The target was a DUF3231 family protein from Mesobacillus.

Target sequence: MDMENNHVHIKLTTAEIATLWRTYIQNTAVRCFYKYFLQYLQDEEIKSIIKETVVLVETVIGKVETIFEKENFPIPKGFSDKDIDLSAPALYTDLFALSFLYRGGQVIIPQYANTLSRVTRIDIYNFYGVFKQ

Starting minibinder sequence: ESPDVRALRYFLNRGYTKSEIKELLNNAKPFFGFLFPYLIKKYKDADDDSKESILSLLPFLLPIFLNDDDLDESIDKVRND

Structure prediction before any mutation:
């Protein structure tokens, strides 16, 4: 395809764009849940675990945004602080928030591992490969 | 230690049984009253690519059972750590 290194830019494939969009949507939605949980959680250990996960989620969101910006692709609208009502009463227990975190990890890790078979560009491959462990 | 391991250790340190942990992890009732109507509306208004992305949230929201053998192994690993 572009075996000549003449400053040729390798375009994202349709599959790579789709998986990056899915990643962005999922992580922005999960971030909204975690931001909401953190407004009312009482258990300091559960709060610590969720805060650590938010740092990871923010990192993923930022990396996807950077990839789309470099490719001049529009960043999906996703979920944002406008989708959170911080004045809402606490609807979920501390234990539910922790269960949501664990279930989310069990969904995400195999999903990213399966994506490796569908991506060809090395930076996208390496992006998803970091979650294999 | 990963957040997933920290979560299992939290439950084990407080005396939850494997059965109780599995029951907590499979509870999705709190999502039905508030989030599903919103997601349905957002799905109906979305283009085809966005529709697929919104559907990708379902595993986080719907009741799924975890593989019992994998969960048992994960719990035992943390317990013996």
């Amino acid at each position: 395809m572009d075996m000549e290194n003449n400053h040729v830019h390798i375009k994202l494939t349709t599959a790579e764009i789709a998986t990056l969009w899915r990643t962005y949507i999922q992580n922005t939605a999960v971030r909204c849940f975690y931001k909401y949980f953190l407004q009312y959680l009482q258990d300091e250990e559960i709060k610590s675990i969720i805060k650590e996960t938010v740092v990871l989620v923010e990192t993923v969101i930022g990396k996807v945004e950077t990839i789309f910006e470099k490719e001049n692709f529009p960043i999906p609208k996703g979920f944002s602080d406008k989708d959170i009502d911080l004045s809402a009463p606490a609807l979920y227990t501390d234990l539910f928030a922790l269960s949501f975190l664990y279930r989310g990890g069990q969904v995400i890790i195999p999903q990213y591992a399966n994506t490796l078979s569908r991506v060809t560009r090395i930076d996208i491959y390496n992006f998803y490969g970091v979650f294999k462990q | 230690e990963s957040p997933d391991v920290r979560a299992l250790r939290y439950f084990l340190n407080r005396g939850y049984t494997k059965s109780e942990i599995k029951e907590l992890l499979n509870n999705a009732k709190p999502f039905f009253g508030f989030l599903f109507p919103y997601l349905i509306k957002k799905y109906k208004d979305a283009d085809d690519d966005s529709k697929e992305s919104i559907l990708s949230l379902l595993p986080f929201l719907l009741p799924i059972f975890l593989n019992d053998d994998d969960l048992d192994e994960s719990i035992d690993k943390v317990r013996n750590d």

All structures and outcomes described here were computed, not measured in the laboratory.

## Round 1: Leu35 and Ile64

L35W/I64V made no appreciable predicted difference, so the starting design remained the reference, the best design so far. Binder Leu35 had rested against target Phe33, whereas tryptophan reached target Gln26, Ala29 and Val30. Binder Ser56 and Phe60 each lost a contact with that same patch, suggesting that the larger ring displaced about as much as it added. The shorter Val64 no longer met target Arg103.

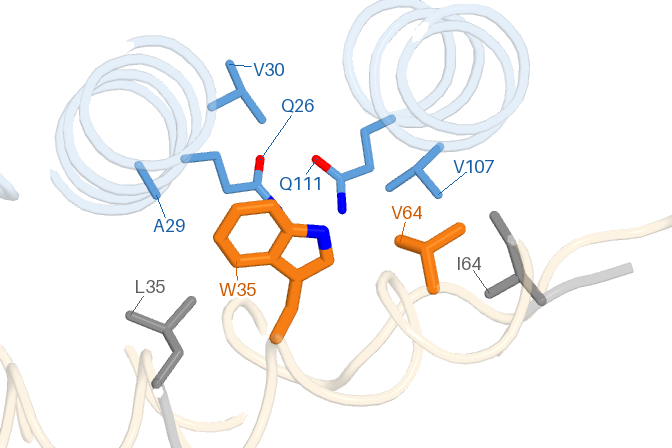
L35W/I64V near target Gln26, Ala29, Val30 and Val107, with the old binder superposed on the new pose (old side chains gray, new ones orange, target residues blue). In every panel, a dashed line is a polar contact in that particular model; the text follows the consensus of the predictions, so the two can differ.

## Round 2: Ala7 and Ser74

The calculation strongly disfavored A7W/S74E. Binder Ala7 had sat against target Leu98 and Tyr102, while Ser74 only grazed Tyr102. The variant could not be placed reliably on the target. Tryptophan may have been too bulky for this face of the binder's first helix, although the new charge could also have contributed.

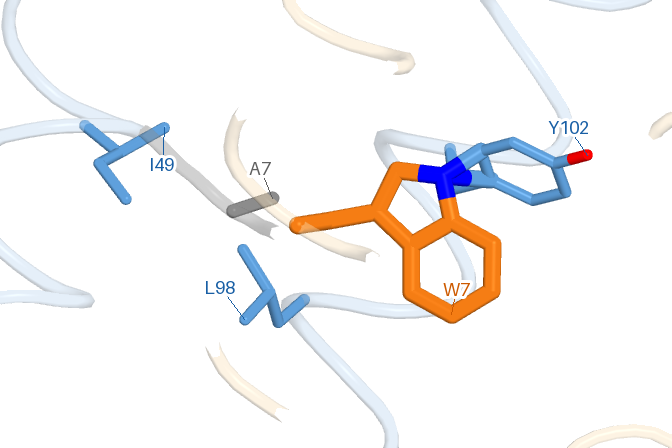
A7W with target Ile49, Leu98 and Tyr102.

## Round 3: Pro3 and Leu25

P3E/L25V was expected to be a weaker binder than the reference. Binder Pro3 had touched target Glu52 and Leu56. Glutamate shifted to target Ile49 and Thr53 but brought its negative charge close to that of Glu52, a likely repulsion. In the binder's second helix, Val25 kept leucine's contact with target Tyr102 but lost Ser99.

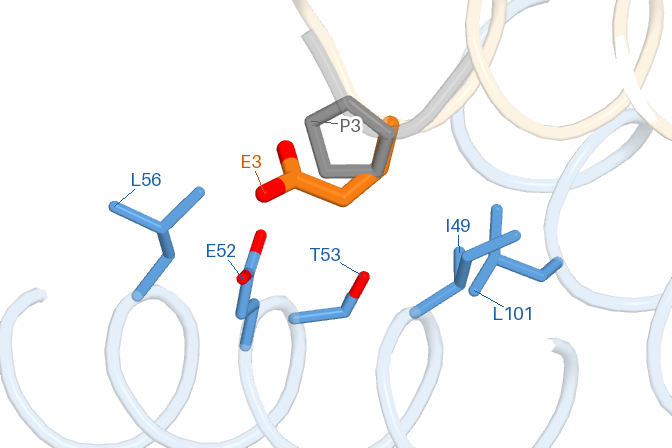
P3E with target Ile49, Glu52, Thr53 and Leu56.

## Round 4: Ala7, Leu25, Phe31 and Leu62

A7R/L25K/F31H/L62D brought a large predicted loss. Four nonpolar binder residues became charged or polar, including Phe31, which had nestled among target Phe33, Phe96 and Phe100. Histidine is probably a poorer partner for such a hydrophobic cluster, but no dependable binding geometry emerged and no single mutation could be blamed.

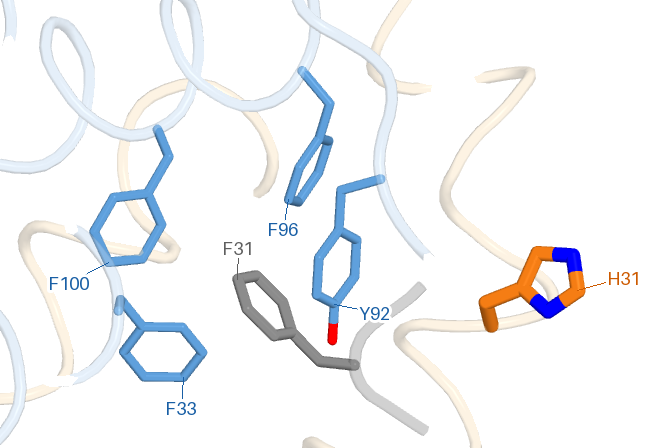
F31H with target Phe33, Tyr92, Phe96 and Phe100, the variant superposed on the earlier pose.

## Round 5: Pro3, Arg6, Ser53 and Leu61

P3I/R6K/S53K/L61A roughly matched the reference in silico and was not retained. Binder Ile3 still touched target Glu52, and Lys6 preserved arginine's salt bridge to it, though not the hydrogen bond to target Ser48. Binder Lys53 reached beyond target Ile25 to Trp21, Phe79 and the Lys77 backbone. Position 61 had no persistent contact before or after. Packing was lost at binder Ala7, Leu35 and Leu57, so gains and losses may have cancelled.

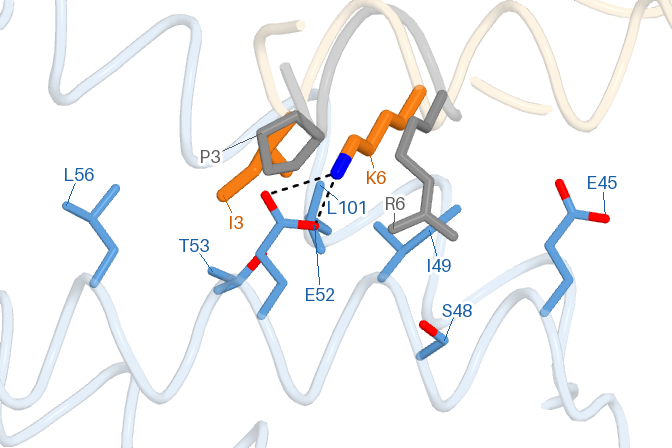
P3I/R6K with target Ser48, Ile49, Glu52, Thr53 and Leu101.

## Round 6: Ser53 and Ser56

S53K/S56A was favored by the calculation and became the reference. Binder Ser53 had touched only target Ile25. Lysine also lay against target Trp21 and Phe79 and hydrogen-bonded to the Lys77 backbone, an arrangement suited to a long hydrocarbon chain with a polar tip. Binder Ala56 kept the hydrogen bond to target Gln26, which used its backbone and needed no hydroxyl. Lys53 had made the same contacts in round 5 without a net gain, so either Ala56 helped or the other mutations in that round had masked a benefit.

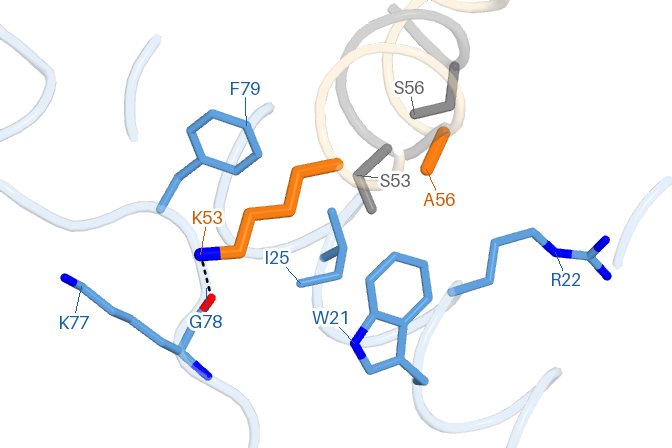
S53K/S56A with target Trp21, Ile25, Lys77 and Phe79, the old binder superposed on the new pose.

## Round 7: Leu25 and Leu66

L25S/L66K underperformed the new reference in silico. Binder Ser25 kept a backbone hydrogen bond to target Arg103 but, like valine earlier, failed to reach target Ser99. Binder Leu66 had lain against target Tyr102 and Gln106, whereas lysine found no lasting partner. Thinner nonpolar packing around Tyr102 was a plausible cause.

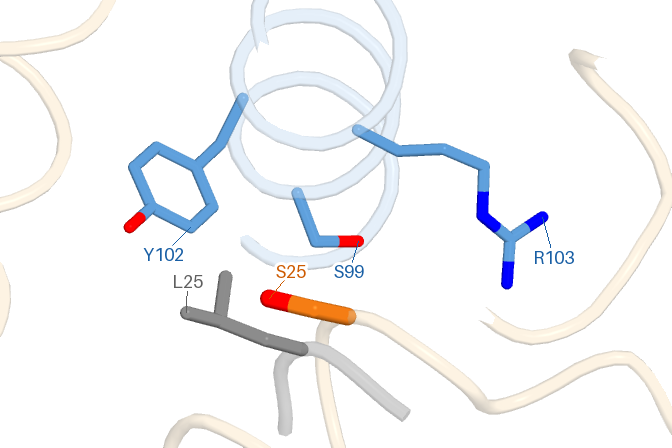
L25S with target Ser99, Tyr102 and Arg103.

## Round 8: Arg14, Tyr16, Lys53 and Phe60

R14Y/Y16R/K53I/F60W was expected to be a much weaker binder. Tyrosine at binder position 14 gave up the salt bridge to target Glu45, Arg16 found no partner, and Ile53 kept lysine's packing without its hydrogen bond. Binder Phe60 had fitted among target Gln26, Val30, Gly104, Val107 and Ile108. Tryptophan met only Val30 and Phe100, suggesting that it was too large for the same seat.

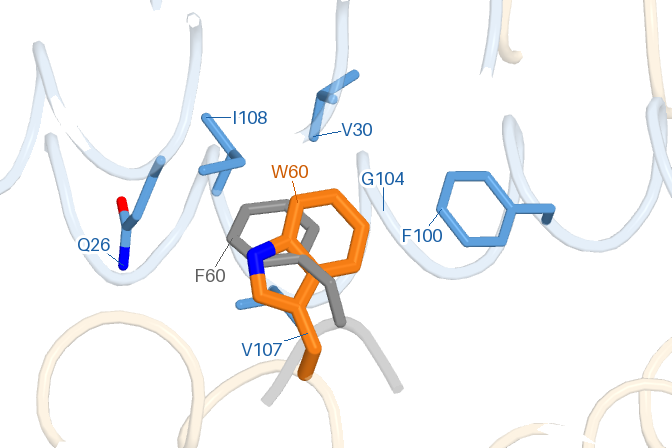
F60W with target Gln26, Val30, Phe100, Val107 and Ile108.

## Round 9: Ala7, Pro30, Lys53 and Ala56

A large predicted loss followed A7K/P30I/K53R/A56I. Several contacts were new: binder Lys7 spread onto target Ile49, Leu101 and Tyr102, Arg53 formed a salt bridge with target Asp83, and Ile56 took over target Trp21 and Ile25 from position 53. However, Ile30 lost proline's contacts with target Tyr92 and Phe96, and binder Pro3 left target Glu52, Thr53 and Leu56. A long side chain at position 7 may have pried away the start of the first helix.

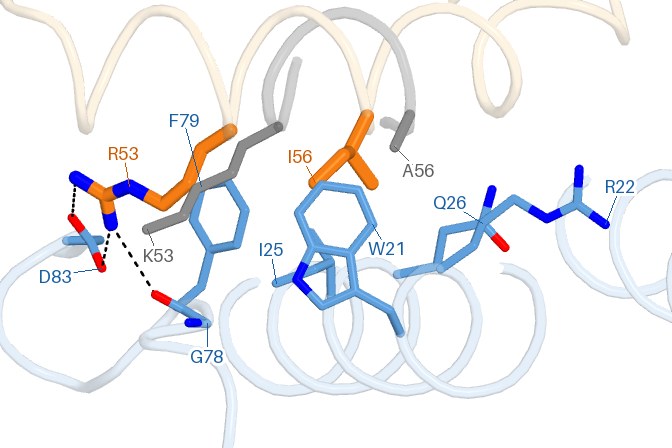
K53R/A56I with target Trp21, Ile25, Phe79 and Asp83.

## Round 10: Glu1 and Phe34

The calculation disfavored E1K/F34N. Binder residue 1 only brushed target Glu52, whichever charge it carried. Binder Phe34 had leaned on target Tyr92; asparagine made no stable contact, and binder Pro30 lost that tyrosine too. Removal of the aromatic ring therefore seemed the likelier cause.

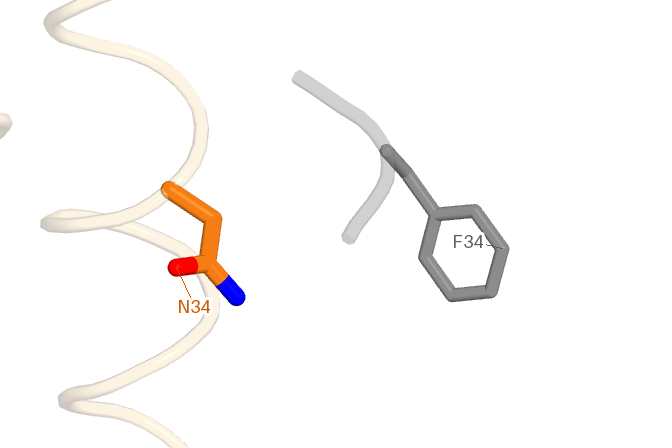
F34N, with the old binder superposed on the new pose and no target residue near enough to draw.

## Round 11: Leu57 and Phe60

L57M/F60M underperformed in silico. Binder Met57 retained target Ala29 and Phe79 and added Gln26. Met60 held on to target Gln26 and Ile108 but lost Val30, Gly104 and Val107. Hydrophobicity alone was apparently insufficient, as the flexible chain covered less of this pocket than the flat ring had.

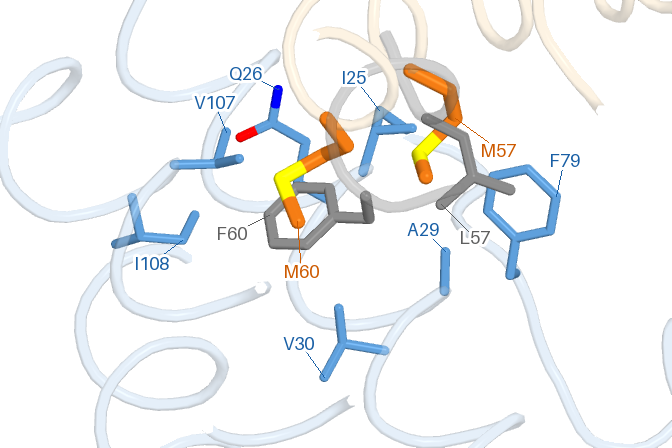
L57M/F60M with target Gln26, Ala29, Val30, Phe79 and Ile108.

## Round 12: Phe11 and Leu35

F11H/L35S was heavily disfavored by the calculation. Binder Phe11 had covered target Leu98, and Leu35 had covered target Phe33. Polar replacements probably weakened two separate hydrophobic contacts at once, but the modelled complex was too uncertain to show how.

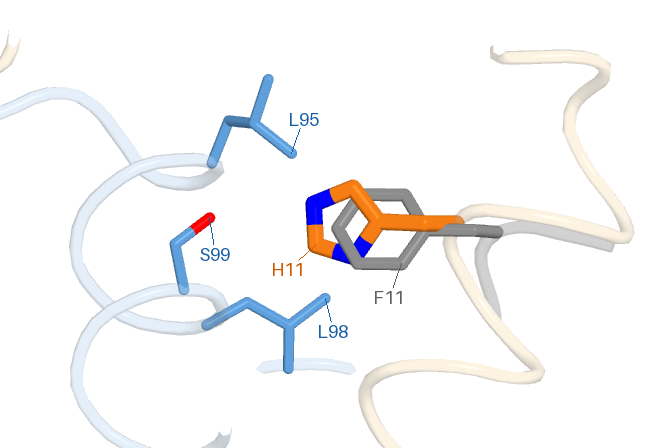
F11H with target Leu95, Leu98 and Ser99.

## Round 13: Asp4 and Pro59

D4Q/P59E was expected to be a stronger binder and replaced the reference. Binder Asp4 had simply touched target Tyr102. The longer, neutral glutamine also reached target Gly105 and hydrogen-bonded to the Leu101 backbone. Binder Glu59 exchanged proline's contact with target Val107 for a salt bridge to target Arg22. Each mutation supplied a complementary polar partner, and either could have accounted for the gain.

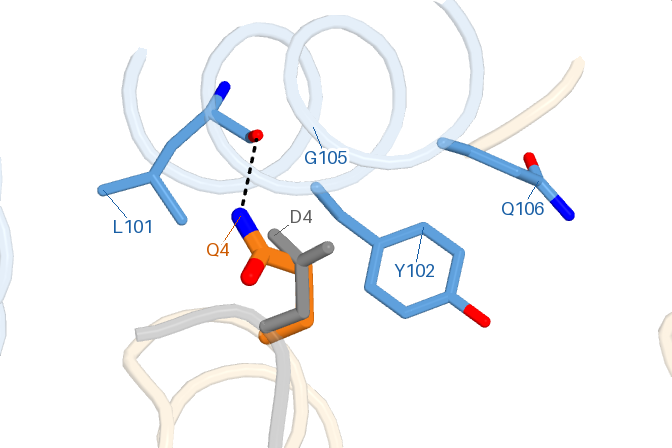
D4Q with target Leu101, Tyr102, Gly105 and Gln106.

## Round 14: Glu1, Ile64, Leu71 and Ser74

E1S/I64T/L71N/S74H produced a predicted gain, and all four mutations entered the reference. Where binder Leu71 had offered only packing, asparagine hydrogen-bonded to target Tyr102 and Gln106. His74 lay against Tyr102 and hydrogen-bonded to it, which serine had been barely close enough to touch. Thr64 gave up isoleucine's contacts with target Gly104 and Val107 but gained a backbone hydrogen bond to Arg103, while binder Ser1 stayed peripheral. The added hydrogen bonds offered a likely explanation, though no mutation was tested alone.

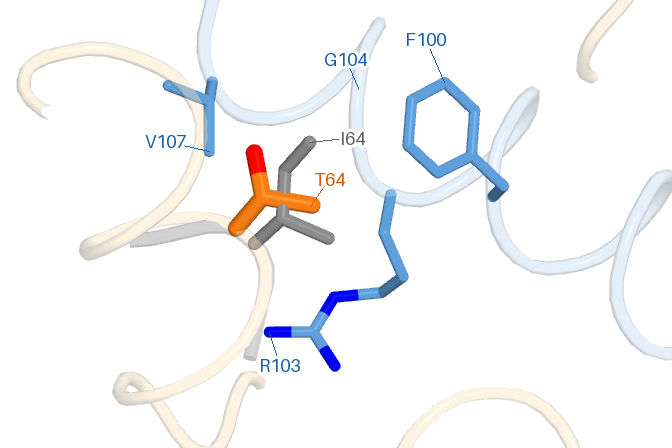
I64T with target Phe100, Arg103, Gly104 and Val107.

## Round 15: Arg6 and Glu52

R6Y/E52D was essentially neutral in the calculation, and the reference stood. Binder Tyr6 kept arginine's contact with target Ile49 but lost the hydrogen bond to target Ser48 and the salt bridge to target Glu52. The binder's own residue 52 touched target Trp21 as either acid. The polar contacts of Arg6 thus appeared dispensable.

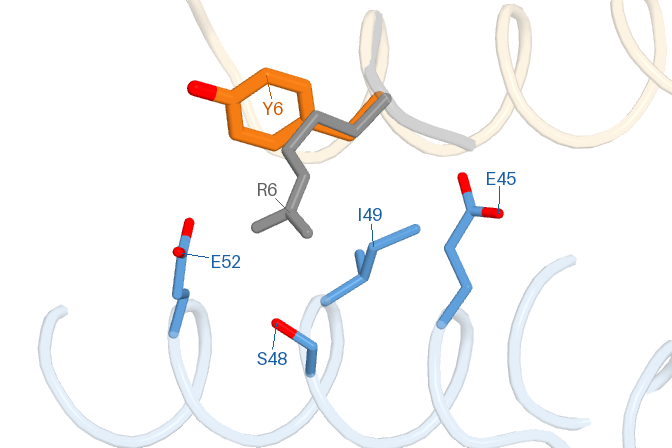
R6Y with target Glu45, Ser48, Ile49 and Glu52.

## Round 16: Pro30 and Leu61

P30L/L61A led to a predicted loss. Like isoleucine before it, binder Leu30 failed to reproduce proline's fit against target Tyr92 and Phe96. Binder Leu61, unengaged in round 5, by now rested on target Phe33 and Phe100, and alanine reached neither. Both mutations withdrew contacts from the target's aromatic surface, which probably explained the result.

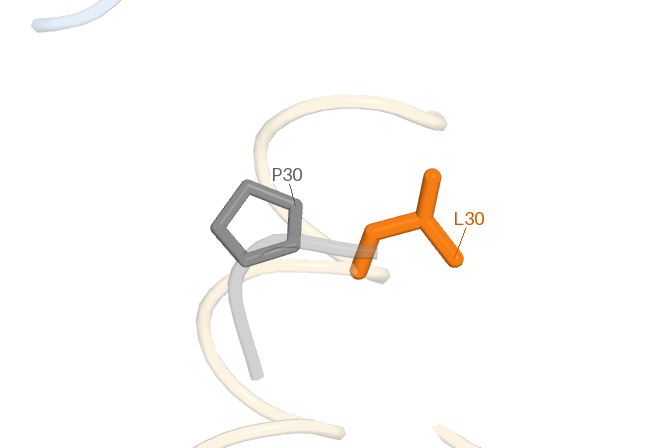
P30L, with the old binder superposed on the new pose and no target residue within drawing range.

## Round 17: Leu24, Leu35, Lys42 and Phe60

L24D/L35I/K42R/F60L underperformed by a wide margin in silico. Binder Asp24 hydrogen-bonded to the target Phe96 backbone but put a charge where leucine had met target Leu95. Ile35 lost target Phe33, and Leu60 lost target Val30 and Gly104. Arg42 preserved lysine's hydrogen bond to the target Asp83 backbone, making the three changes at nonpolar sites the likelier causes.

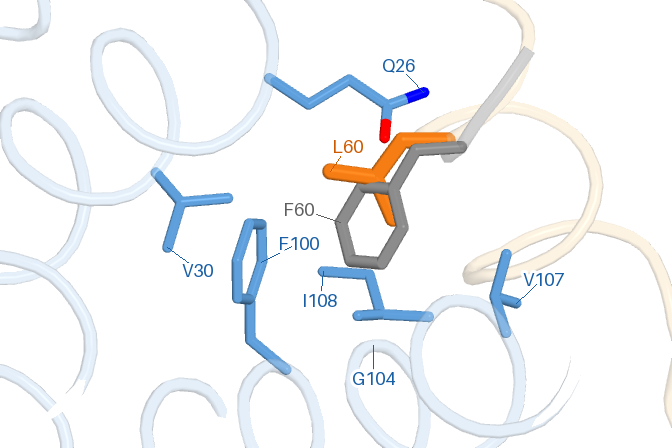
F60L with target Gln26, Val30, Gly104, Val107 and Ile108.

## The resulting design and the target's preferences

The best design was the reference established in round 14. It carried E1S/D4Q/S53K/S56A/P59E/I64T/L71N/S74H and was expected to be a much stronger binder than the starting design, with a confidently modelled interface.

Final sequence: SSPQVRALRYFLNRGYTKSEIKELLNNAKPFFGFLFPYLIKKYKDADDDSKEKILALLEFLLPTFLNDDDNDEHIDKVRND

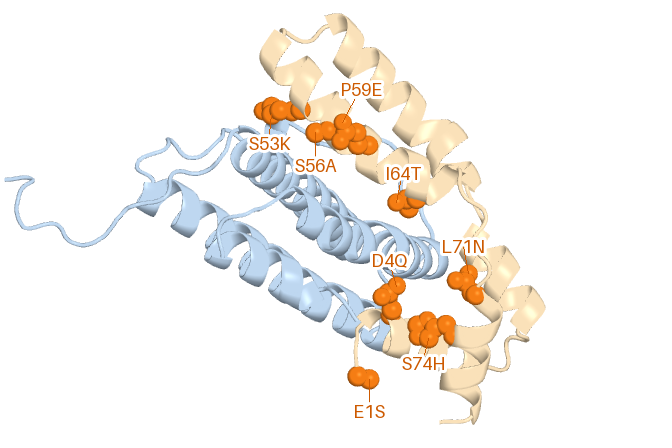
The whole final complex, with the target pale blue, the binder pale orange and side chains that differ from the start as orange spheres.

The predictions favored a conserved nonpolar core, although every preference was inferred from mutations made in groups. Binder position 60 did best with phenylalanine, seated among target Val30, Gly104, Val107 and Ile108. Binder Pro30, Phe34, Leu35 and Leu61 covered the largely aromatic surface around target Phe33, Tyr92, Phe96 and Phe100. A small Ala7 and an aromatic Phe11 suited target Leu98, and Leu25 spanned target Ser99 and Tyr102.

Around that core, the calculation favored polar side chains with specific partners: binder Lys53 lying across target Trp21 and Phe79 to reach the Lys77 backbone, Glu59 opposite target Arg22, and Gln4, Asn71 and His74 hydrogen-bonding around target Tyr102. It disfavored designs with bulk at binder position 7, an acid at position 3 beside target Glu52, replacements for Pro30 or Phe60, or polar residues in place of the hydrophobic ones at positions 11, 24, 25, 31, 34 and 35.